# Tuning an antibody Fv against ribosomal protein bS20

The target was small ribosomal subunit protein bS20 from Myxococcia: MANHKSALKRNRQNIKRREANRVLRSGMRTQLKKAREEIQKGGADWKEGEVKAAVRSLAAMAQKGILKRTTASRRISRLMKAANAS

The starting antibody Fv was: VH: QVQLVQSGGEVKKPGASVKVSCKASGYTFTDYGISWVRQAPGQGLEWMGWIDPGFGDTNYEQKFQGRVTMTTDTSTGTAYMELRSLTSDDTAVYYCARPLDDTSYYYLGGGFDVWGQGTTVTVSS VL: DIQLTQSPDSLAVSLGERATINCKSSQSLRRRKSKKNYLAWYQQKPGQPPKLLIYWASTRASGVPDRFSGSGSGTDFTLTISSLQAEDVAVYYCQQDRRFPLTFGGGTKVDIK

Folding the sequences together gives this model.
Amino acid sequence: MANHKSALKRNRQNIKRREANRVLRSGMRTQLKKAREEIQKGGADWKEGEVKAAVRSLAAMAQKGILKRTTASRRISRLMKAANAS
Amino acid sequence: QVQLVQSGGEVKKPGASVKVSCKASGYTFTDYGISWVRQAPGQGLEWMGWIDPGFGDTNYEQKFQGRVTMTTDTSTGTAYMELRSLTSDDTAVYYCARPLDDTSYYYLGGGFDVWGQGTTVTVSS
Amino acid sequence: DIQLTQSPDSLAVSLGERATINCKSSQSLRRRKSKKNYLAWYQQKPGQPPKLLIYWASTRASGVPDRFSGSGSGTDFTLTISSLQAEDVAVYYCQQDRRFPLTFGGGTKVDIK
């Protein structure tokens, strides 16, 4: 009885977690697209605007374990480099 | 050695779809964007779109919007381009290409320094 | 969208002479912060994919002979082949990578006179 309820609870939590992570990844991709558009316009500043929001989103995904920290760090560095060359 | 190797040529009828593969090797696949470029017989080069292999983000040229799907499989390092509702106007050589600069998936340019060998798609009744 | 207009459409040049190809952009290809012009040049021979020659308007790609040079800024760009060789018979394309969608010029066919 208790083991069955515990297994059902873990399954419900896993489904909820996967759905939440899917939403977070989708939001991150949207933010990266906005940042890319800002960079393409030119004169982007990674300290503000959509590029800053994208940097924060990548860092948040790493803190939540959705991205590896090394992946997020590399992507943030490249995003800032892109903004500085815009 | 950085290399892009494409799937073989295909003959299709109008209304069909084609899916061309582009296998990357010799570099970190998720660090570079992949563009698809086509060339009709005797014509110039036409950019079709771009994909970020790490996150799956795409940017399609407007004339292909709704007919093209670009995807990747990061476990095999392979990019795919699917073009639907083919007409004879889609007869072309299709290339995948990677930019020179590893920050180019945020799109900073540098030109395409690595190209696949091309895949000929012929659409005929 | 940024349009690129190449001229001439075709060019015949004597072996050892200078070939000059122009590319005009409908919008500036310069980025303010980098100060670079986002224009590339490609060489394409029959049955082959394009080969990158020049990027950022004037930077020669690795392995490209010194006789190839790029110049220009903003909207007006030039590819120069200082001493045409037999192996330089090809079609040449300019391409902008300043903005999506990426666009190519219409091409310039170079032949030996």
């Amino acid at each position: 009885m208790a083991n069955h309820k515990s297994a059902l609870k873990r399954n419900r939590q896993n489904i909820k977690r996967r759905e939440a992570n899917r939403v977070l990844r989708s939001g991150m991709r949207t933010q990266l697209k906005k940042a890319r558009e800002e960079i393409q316009k030119g004169g982007a500043d990674w300290k503000e605007g959509e590029v800053k929001a994208a940097v924060r989103s990548l860092a948040a995904m790493a803190q939540k374990g959705i991205l590896k920290r090394t992946t997020a760090s590399r992507r943030i560095s490249r995003l800032m480099k892109a903004a500085n060359a815009s | 050695q950085v290399q892009l190797v494409q799937s073989g040529g295909e003959v299709k009828k109008p209304g069909a779809s084609v899916k061309v593969s582009c296998k990357a090797s010799g570099y970190t696949f998720t660090d570079y964007g992949i563009s698809w470029v086509r060339q009709a017989p005797g014509q110039g080069l036409e950019w079709m779109g771009w994909i970020d292999p790490g996150f799956g983000d795409t940017n399609y040229e407007q004339k292909f919007q709704g007919r093209v799907t670009m995807t990747t499989d990061t476990s095999t390092g392979t990019a795919y381009m699917e073009l639907r509702s083919l007409t004879s106007d889609d007869t072309a050589v299709y290339y995948c290409a990677r930019p020179l600069d590893d920050t180019s998936y945020y799109y900073l340019g540098g030109g395409f320094d690595v190209w696949g060998q091309g895949t000929t798609v012929t659409v005929s009744s | 969208d940024i349009q690129l207009t190449q001229s001439p459409d075709s060019l015949a040049v004597s072996l050892g002479e200078r070939a000059t190809i122009n590319c005009k952009s409908s919008q500036s290809l310069r980025r303010r912060k980098s100060k670079k012009n986002y224009l590339a040049w490609y060489q394409q021979k029959p049955g082959q994919p394009p080969k990158l020659l020049i990027y950022w308007a004037s930077t020669r790609a690795s392995g490209v002979p010194d006789r190839f040079s790029g110049s220009g800024s903003g909207t007006d760009f030039t590819l120069t082949i200082s001493s045409l060789q037999a192996e330089d018979v090809a079609v040449y394309y300019c391409q902008q990578d300043r903005r999506f969608p990426l666009t190519f010029g219409g091409g310039t066919k170079v032949d030996i006179k």

The site was mostly helical and strongly basic. Arg36, Arg74, Arg75 and Arg78 faced VH, as did a hydrophobic patch around Met28, Leu32, Leu58 and Leu67. VL met the helix end around Gln40 and the target's C-terminus.

Antibody residues carry a VH or VL label here, unlabelled residues belong to the target, and numbering is sequential along each chain. Nothing was measured experimentally, so all structures and binding effects are computational predictions.

## The VH loops and the basic helices

Taken alone, VH Asp57Tyr was predicted to make the Fv bind far less tightly than the starting design. The CDR-H2 aspartate had formed a salt bridge with Arg36, which a bulky, neutral tyrosine could not reproduce. That loss was a plausible cause, although the candidate could not be placed reliably on the target.

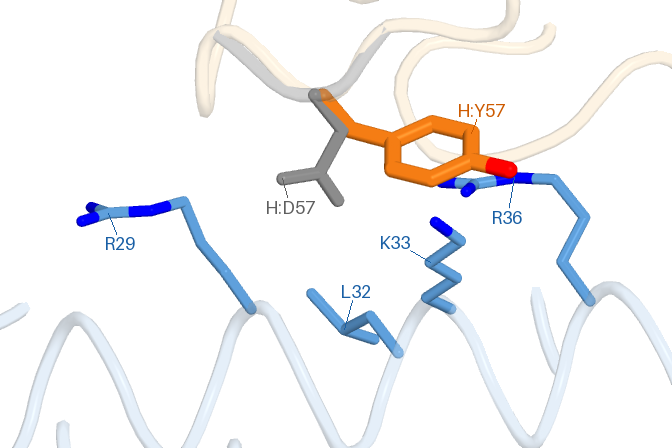
VH Asp57Tyr is overlaid on the earlier pose near Arg29, Lys33 and Arg36, with the old side chain gray, the new one orange and target residues blue. Each close-up shows one of several predicted models, with close polar atoms joined by dashes; the text follows the consensus of the predictions, so the two can differ.

As far as predicted binding went, VH Tyr106Leu was about neutral and was not kept. Leucine preserved this CDR-H3 position's packing against Arg78 and Leu79 and also reached Ala82. Apparently an aliphatic side chain could stand in for the ring.

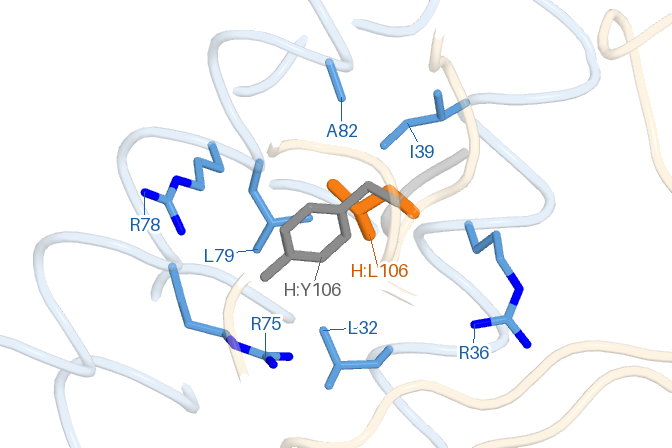
VH Tyr106Leu is shown beside Arg78, Leu79 and Ala82.

In the prediction, VH Phe55Tyr/Thr103Asp with VL Arg98Lys left binding much the same, so the starting design remained the current lead. VH Asp103 gained salt bridges with Arg78 and Lys81, but VH Asp102 lost its own to Arg78. The more polar VH Tyr55 no longer packed against Arg29, Leu58 or Leu67, and VL Lys98 lacked the arginine's hydrogen bond to the Gln40 backbone. Gains and losses may have cancelled.

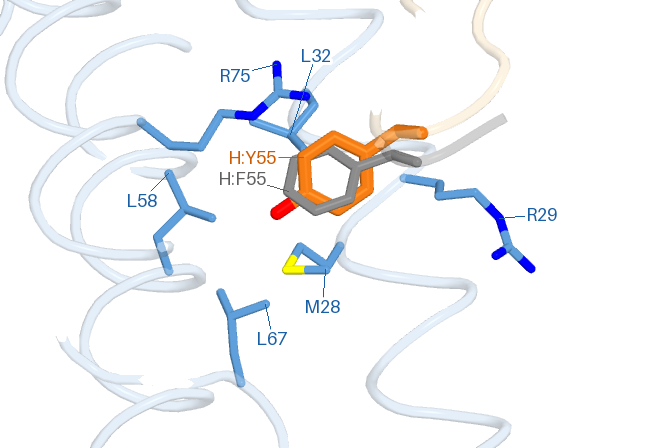
VH Phe55Tyr is shown among Met28, Leu32, Leu58, Leu67 and Arg75.

## Around Arg75 and the Gln40 helix end

The candidate combining VH Thr30Ala and VL Arg31Phe was expected to bind far less tightly than the current lead, and it had no dependable bound model. VH Thr30 had bonded to Arg75 through its backbone, which alanine could in principle still do. VL Arg31, in CDR-L1, had donated a side-chain hydrogen bond to the Ile39 backbone, which phenylalanine could not. That made the VL edit the likelier culprit, though this pairing could not separate them.

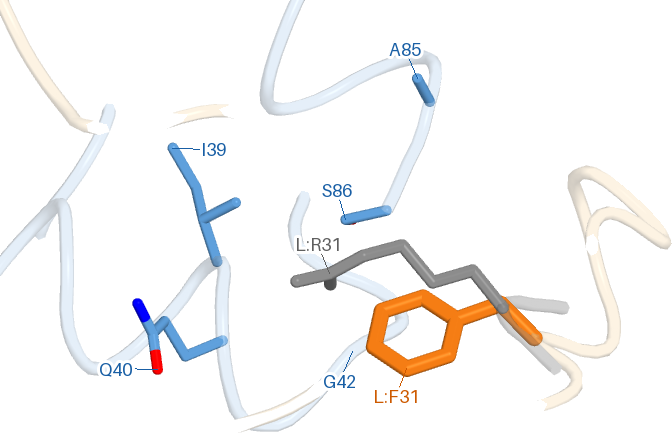
VL Arg31Phe is overlaid on the earlier pose near Ile39, Gln40 and Ser86.

For modelled binding, VH Thr103Glu/Tyr106Met/Tyr107His was roughly neutral and was set aside. VH Glu103 and VH Met106 made only glancing contacts where their predecessors had packed against Arg78, and VH His107 brushed Gln40 as the tyrosine had. Meanwhile, the VH Asp31 backbone gained a hydrogen bond to Arg78. These CDR-H3 positions seemed fairly tolerant.

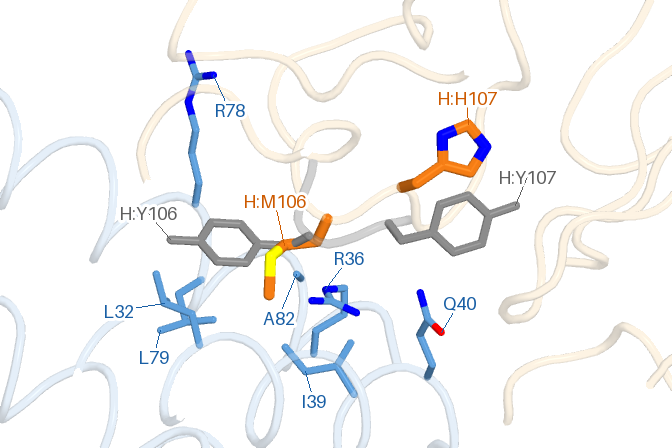
VH Tyr106Met/Tyr107His is shown near Arg36, Gln40, Arg78 and Leu79.

On the next prediction, VL Arg99Tyr made binding stronger, and this candidate became the current lead. The CDR-L3 arginine had only grazed Gln40 and Lys41, and tyrosine only grazed Gln40, so direct contacts did not explain the gain. Removing a positive charge near a basic target may have eased repulsion.

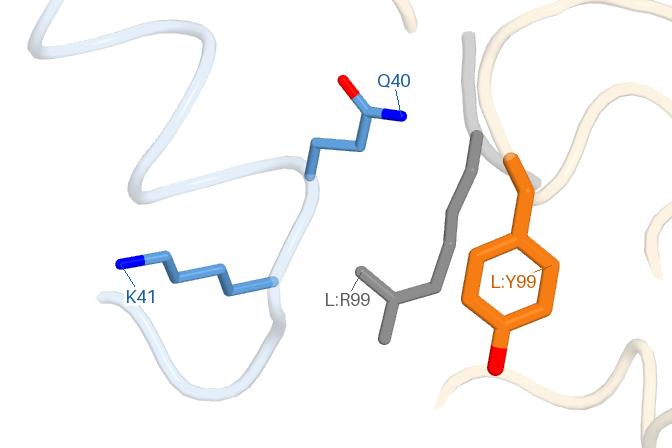
VL Arg99Tyr is shown beside Gln40 and Lys41.

Taken together, VH Gly54Gln and VL Arg98Tyr were predicted to tighten binding, and both were carried forward. VH Gln54 lay loosely against Leu67, Thr71 and Arg75. VL Tyr98 gave up the arginine's hydrogen bonds to the Gln40 and Lys41 backbones and made no lasting contact. Next door, however, VL Tyr99 now packed against Gln40, and the VL Phe100 backbone bonded to it. Reduced positive charge or a resettled CDR-L3 might have helped, but neither edit was tested alone.

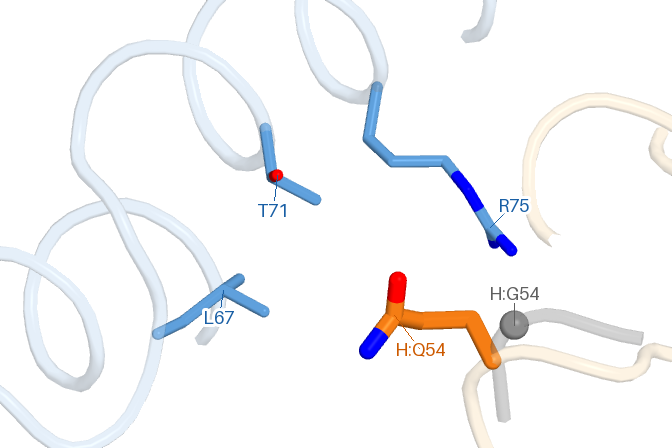
VH Gly54Gln is shown near Leu67, Thr71 and Arg75.

As far as computed binding went, VH Asp52Trp/Tyr105Asp with VL Phe100Gln was detrimental. VH Trp52 traded a salt bridge with Arg75 for packing against Arg36, a contact that VH Trp50 lost. VH Asp105 formed salt bridges with Arg75 and Arg78 in place of ring packing against Arg75, while VL Gln100 kept the backbone hydrogen bond to Gln40. The new charge pairs apparently could not make up for disturbing the arrangement around Arg75 and Arg36.

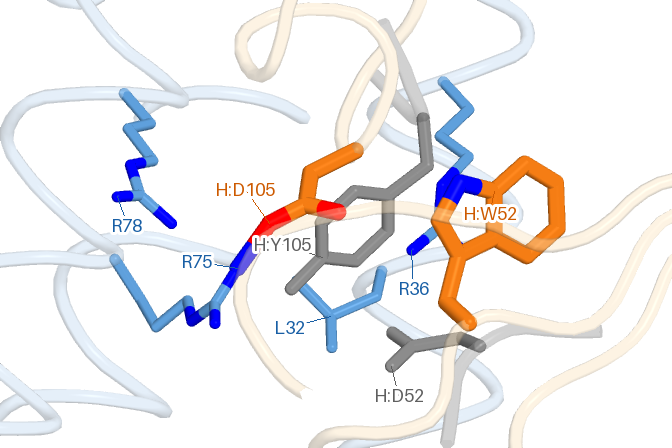
VH Asp52Trp/Tyr105Asp is shown with Leu32, Arg36, Arg75 and Arg78.

## CDR-L1 and the target backbone

By prediction, VL Arg31Glu made binding much weaker. In the current lead, the arginine donated hydrogen bonds to the Ile39 and Gln40 backbones and rested against Gln40 and Ser86. Carbonyls exposed at a helix's C-terminal end suit a positive donor, so a carboxylate was probably a poor match. No reliable pose emerged to confirm this.

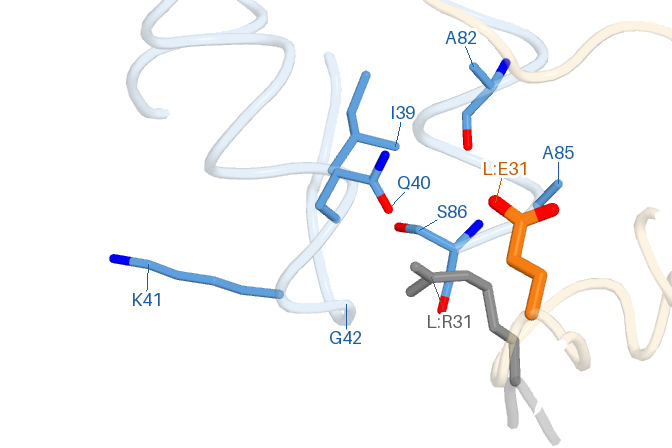
VL Arg31Glu is shown near Ile39, Gln40 and Ser86.

On its own, VL Arg31Asn gave a candidate expected to bind far less tightly, again without a trustworthy pose. Asparagine can donate hydrogen bonds, but it is short and uncharged. With aromatic, acidic and amide replacements all faring badly, the helix end seemed to need arginine's combination of reach, charge and donor groups.

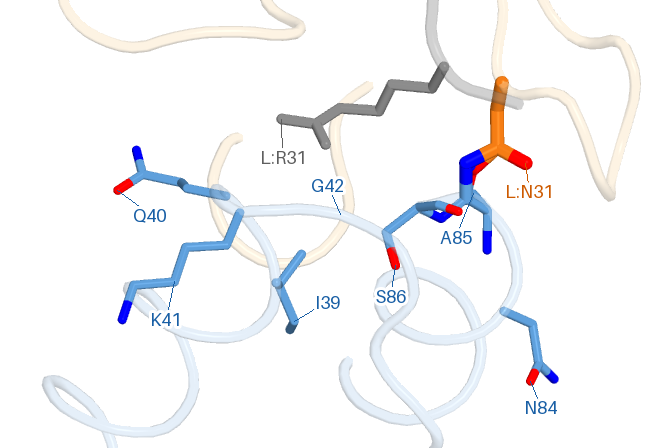
VL Arg31Asn is shown near Ile39, Gln40, Ala85 and Ser86.

## The hydrophobic patch and its neighbouring arginines

For predicted binding, VH Phe55Gly/Asp102Ser was severely detrimental. Glycine removed the ring that had nestled among Met28, Leu32, Leu58, Met61, Leu67 and Arg75, and serine removed a salt bridge with Arg78. An earlier candidate had lost that bridge without an overall penalty, which pointed toward the vacated patch. That candidate had VH Asp103 to compensate, however, so either edit could have mattered here.

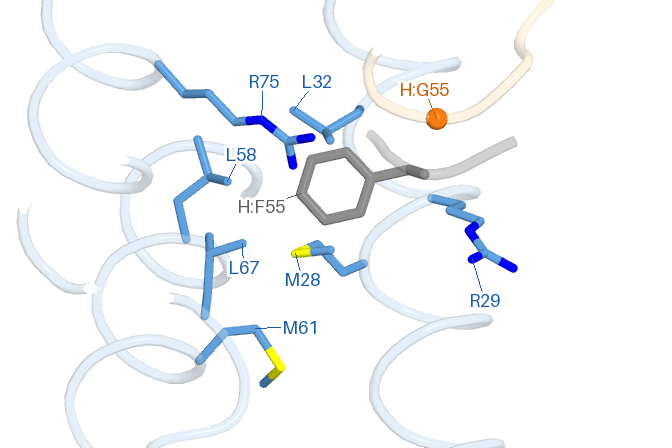
VH Phe55Gly is shown among Met28, Leu32, Leu58, Met61 and Leu67.

In the model, VH Tyr105Phe with VL Asn37Asp/Asp97Gly made binding stronger, and all three edits joined the current lead. VH Phe105 kept the packing against Arg75 without the hydroxyl, and its backbone bonded to Arg36. VH Asp31 also gained a salt bridge and a backbone hydrogen bond with Arg78. Neither VL position touched the target consistently before or after, so any contribution from them was presumably indirect, perhaps through loop shape. No single edit could be credited.

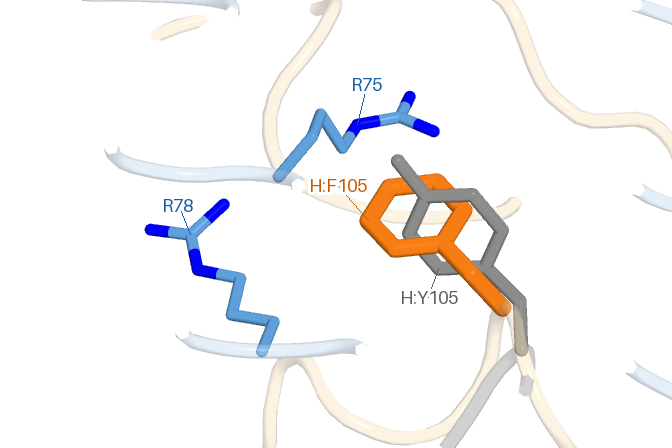
VH Tyr105Phe is shown beside Arg75 and Arg78.

## Contacts with Gln40, Lys81, Ser86 and Arg36

Taken alone, VL Tyr99Thr was predicted to leave binding about as tight as in the current lead, which kept its tyrosine. Threonine replaced packing against Gln40 with a hydrogen bond. That two such different neutral residues performed alike suggested that the earlier gain here came from removing arginine.

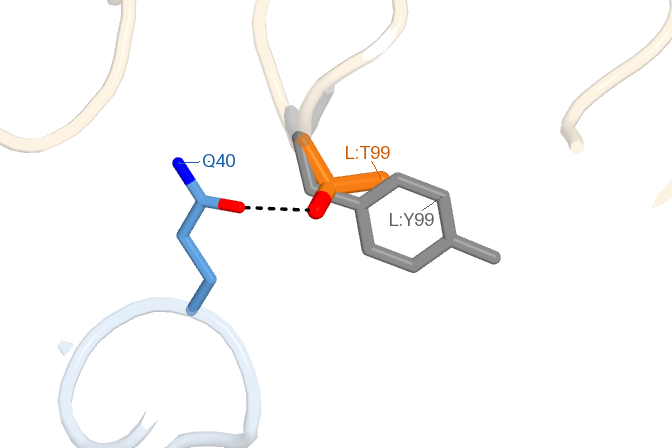
VL Tyr99Thr is shown beside Gln40.

As far as modelled binding went, VH Thr103Ser with VL Lys36Val was about neutral and was not adopted. Serine leaned on Arg78 where threonine had met Lys81, and the VL position had no stable contact either way. Salt bridges from VH Asp31 to Arg78 and from VH Asp57 to Lys33 disappeared, suggesting that some charge pairs were dispensable.

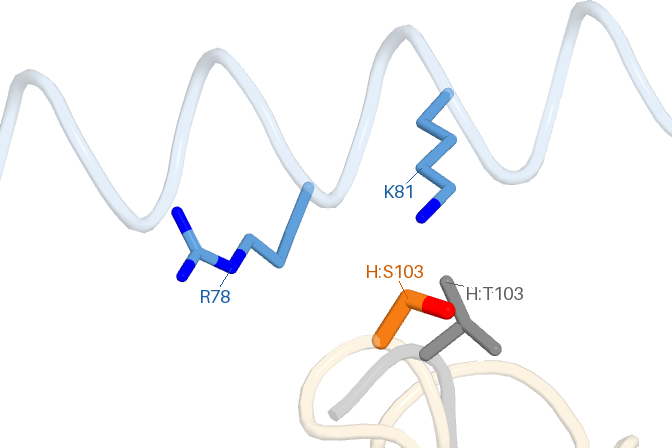
VH Thr103Ser is shown with Arg78 and Lys81.

According to the prediction, VL Arg32Lys made essentially no difference to binding and was left out. Both side chains were positive and merely skimmed Ser86, in contrast to the closely engaged VL Arg31 beside them.

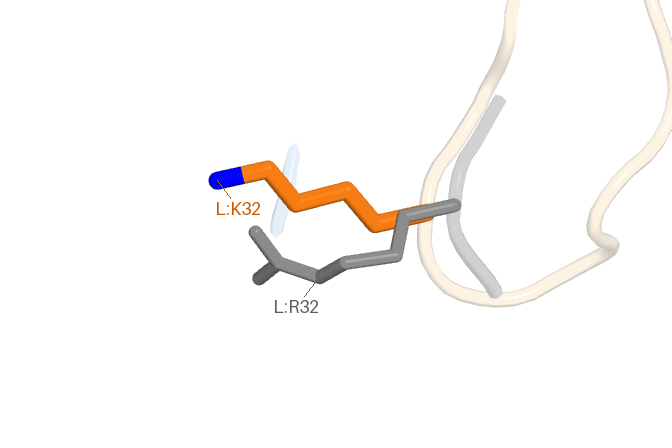
VL Arg32Lys is shown with no target residue close enough to draw.

By itself, VH Trp50Gln gave a candidate expected to bind about as tightly as the current lead, which stayed unchanged. Glutamine largely lost the indole's contact with Arg36, but VH Asn59 now packed against that arginine and may have compensated.

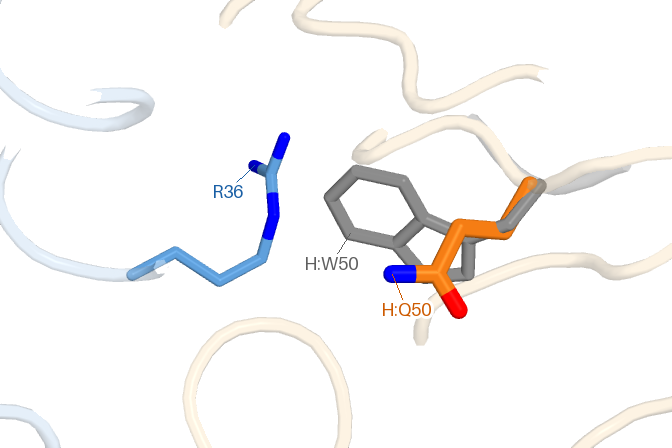
VH Trp50Gln is shown beside Arg36.

## The whole interface

The best design overall carried VH Gly54Gln/Tyr105Phe and VL Asn37Asp/Asp97Gly/Arg98Tyr/Arg99Tyr. It was predicted to bind far better than the start, with moderate confidence in the modelled interface.

Its sequence was: VH: QVQLVQSGGEVKKPGASVKVSCKASGYTFTDYGISWVRQAPGQGLEWMGWIDPQFGDTNYEQKFQGRVTMTTDTSTGTAYMELRSLTSDDTAVYYCARPLDDTSFYYLGGGFDVWGQGTTVTVSS VL: DIQLTQSPDSLAVSLGERATINCKSSQSLRRRKSKKDYLAWYQQKPGQPPKLLIYWASTRASGVPDRFSGSGSGTDFTLTISSLQAEDVAVYYCQQGYYFPLTFGGGTKVDIK

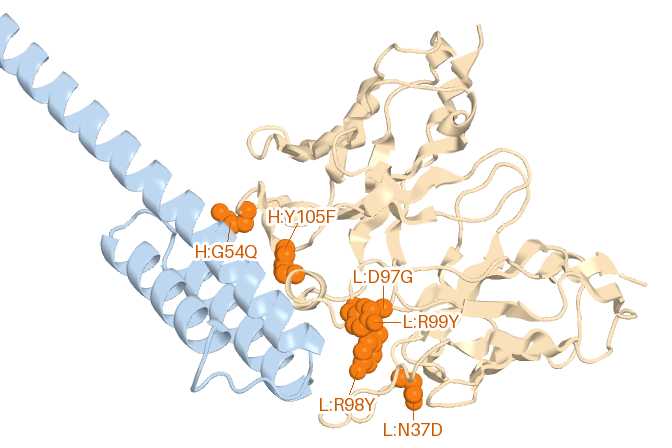
The final complex is shown with the target pale blue, the Fv pale orange and side chains that differ from the start as orange spheres.

For this target, the predictions favored a hydrophobic ring at VH 55 on the patch around Leu32, an aromatic ring at VH 105 against Arg75, and aspartates at VH 31, 52, 57 and 102 facing the arginines. Of these positions, only VH 57 was tested alone. They also favored arginine at VL 31 for the backbone at the helix end, but neutral residues at VL 99 and, less certainly, VL 98. VH 50, 103, 106 and 107 and VL 32 and 36 tolerated the replacements tried.

The predictions argued against replacing VL Arg31, putting bulky aromatics in place of the CDR-H2 aspartates, or stripping the side chain from VH 55. Trimming positive charge looked useful against this basic target in CDR-L3, but not where an arginine in CDR-L1 reached the exposed backbone of Ile39 and Gln40.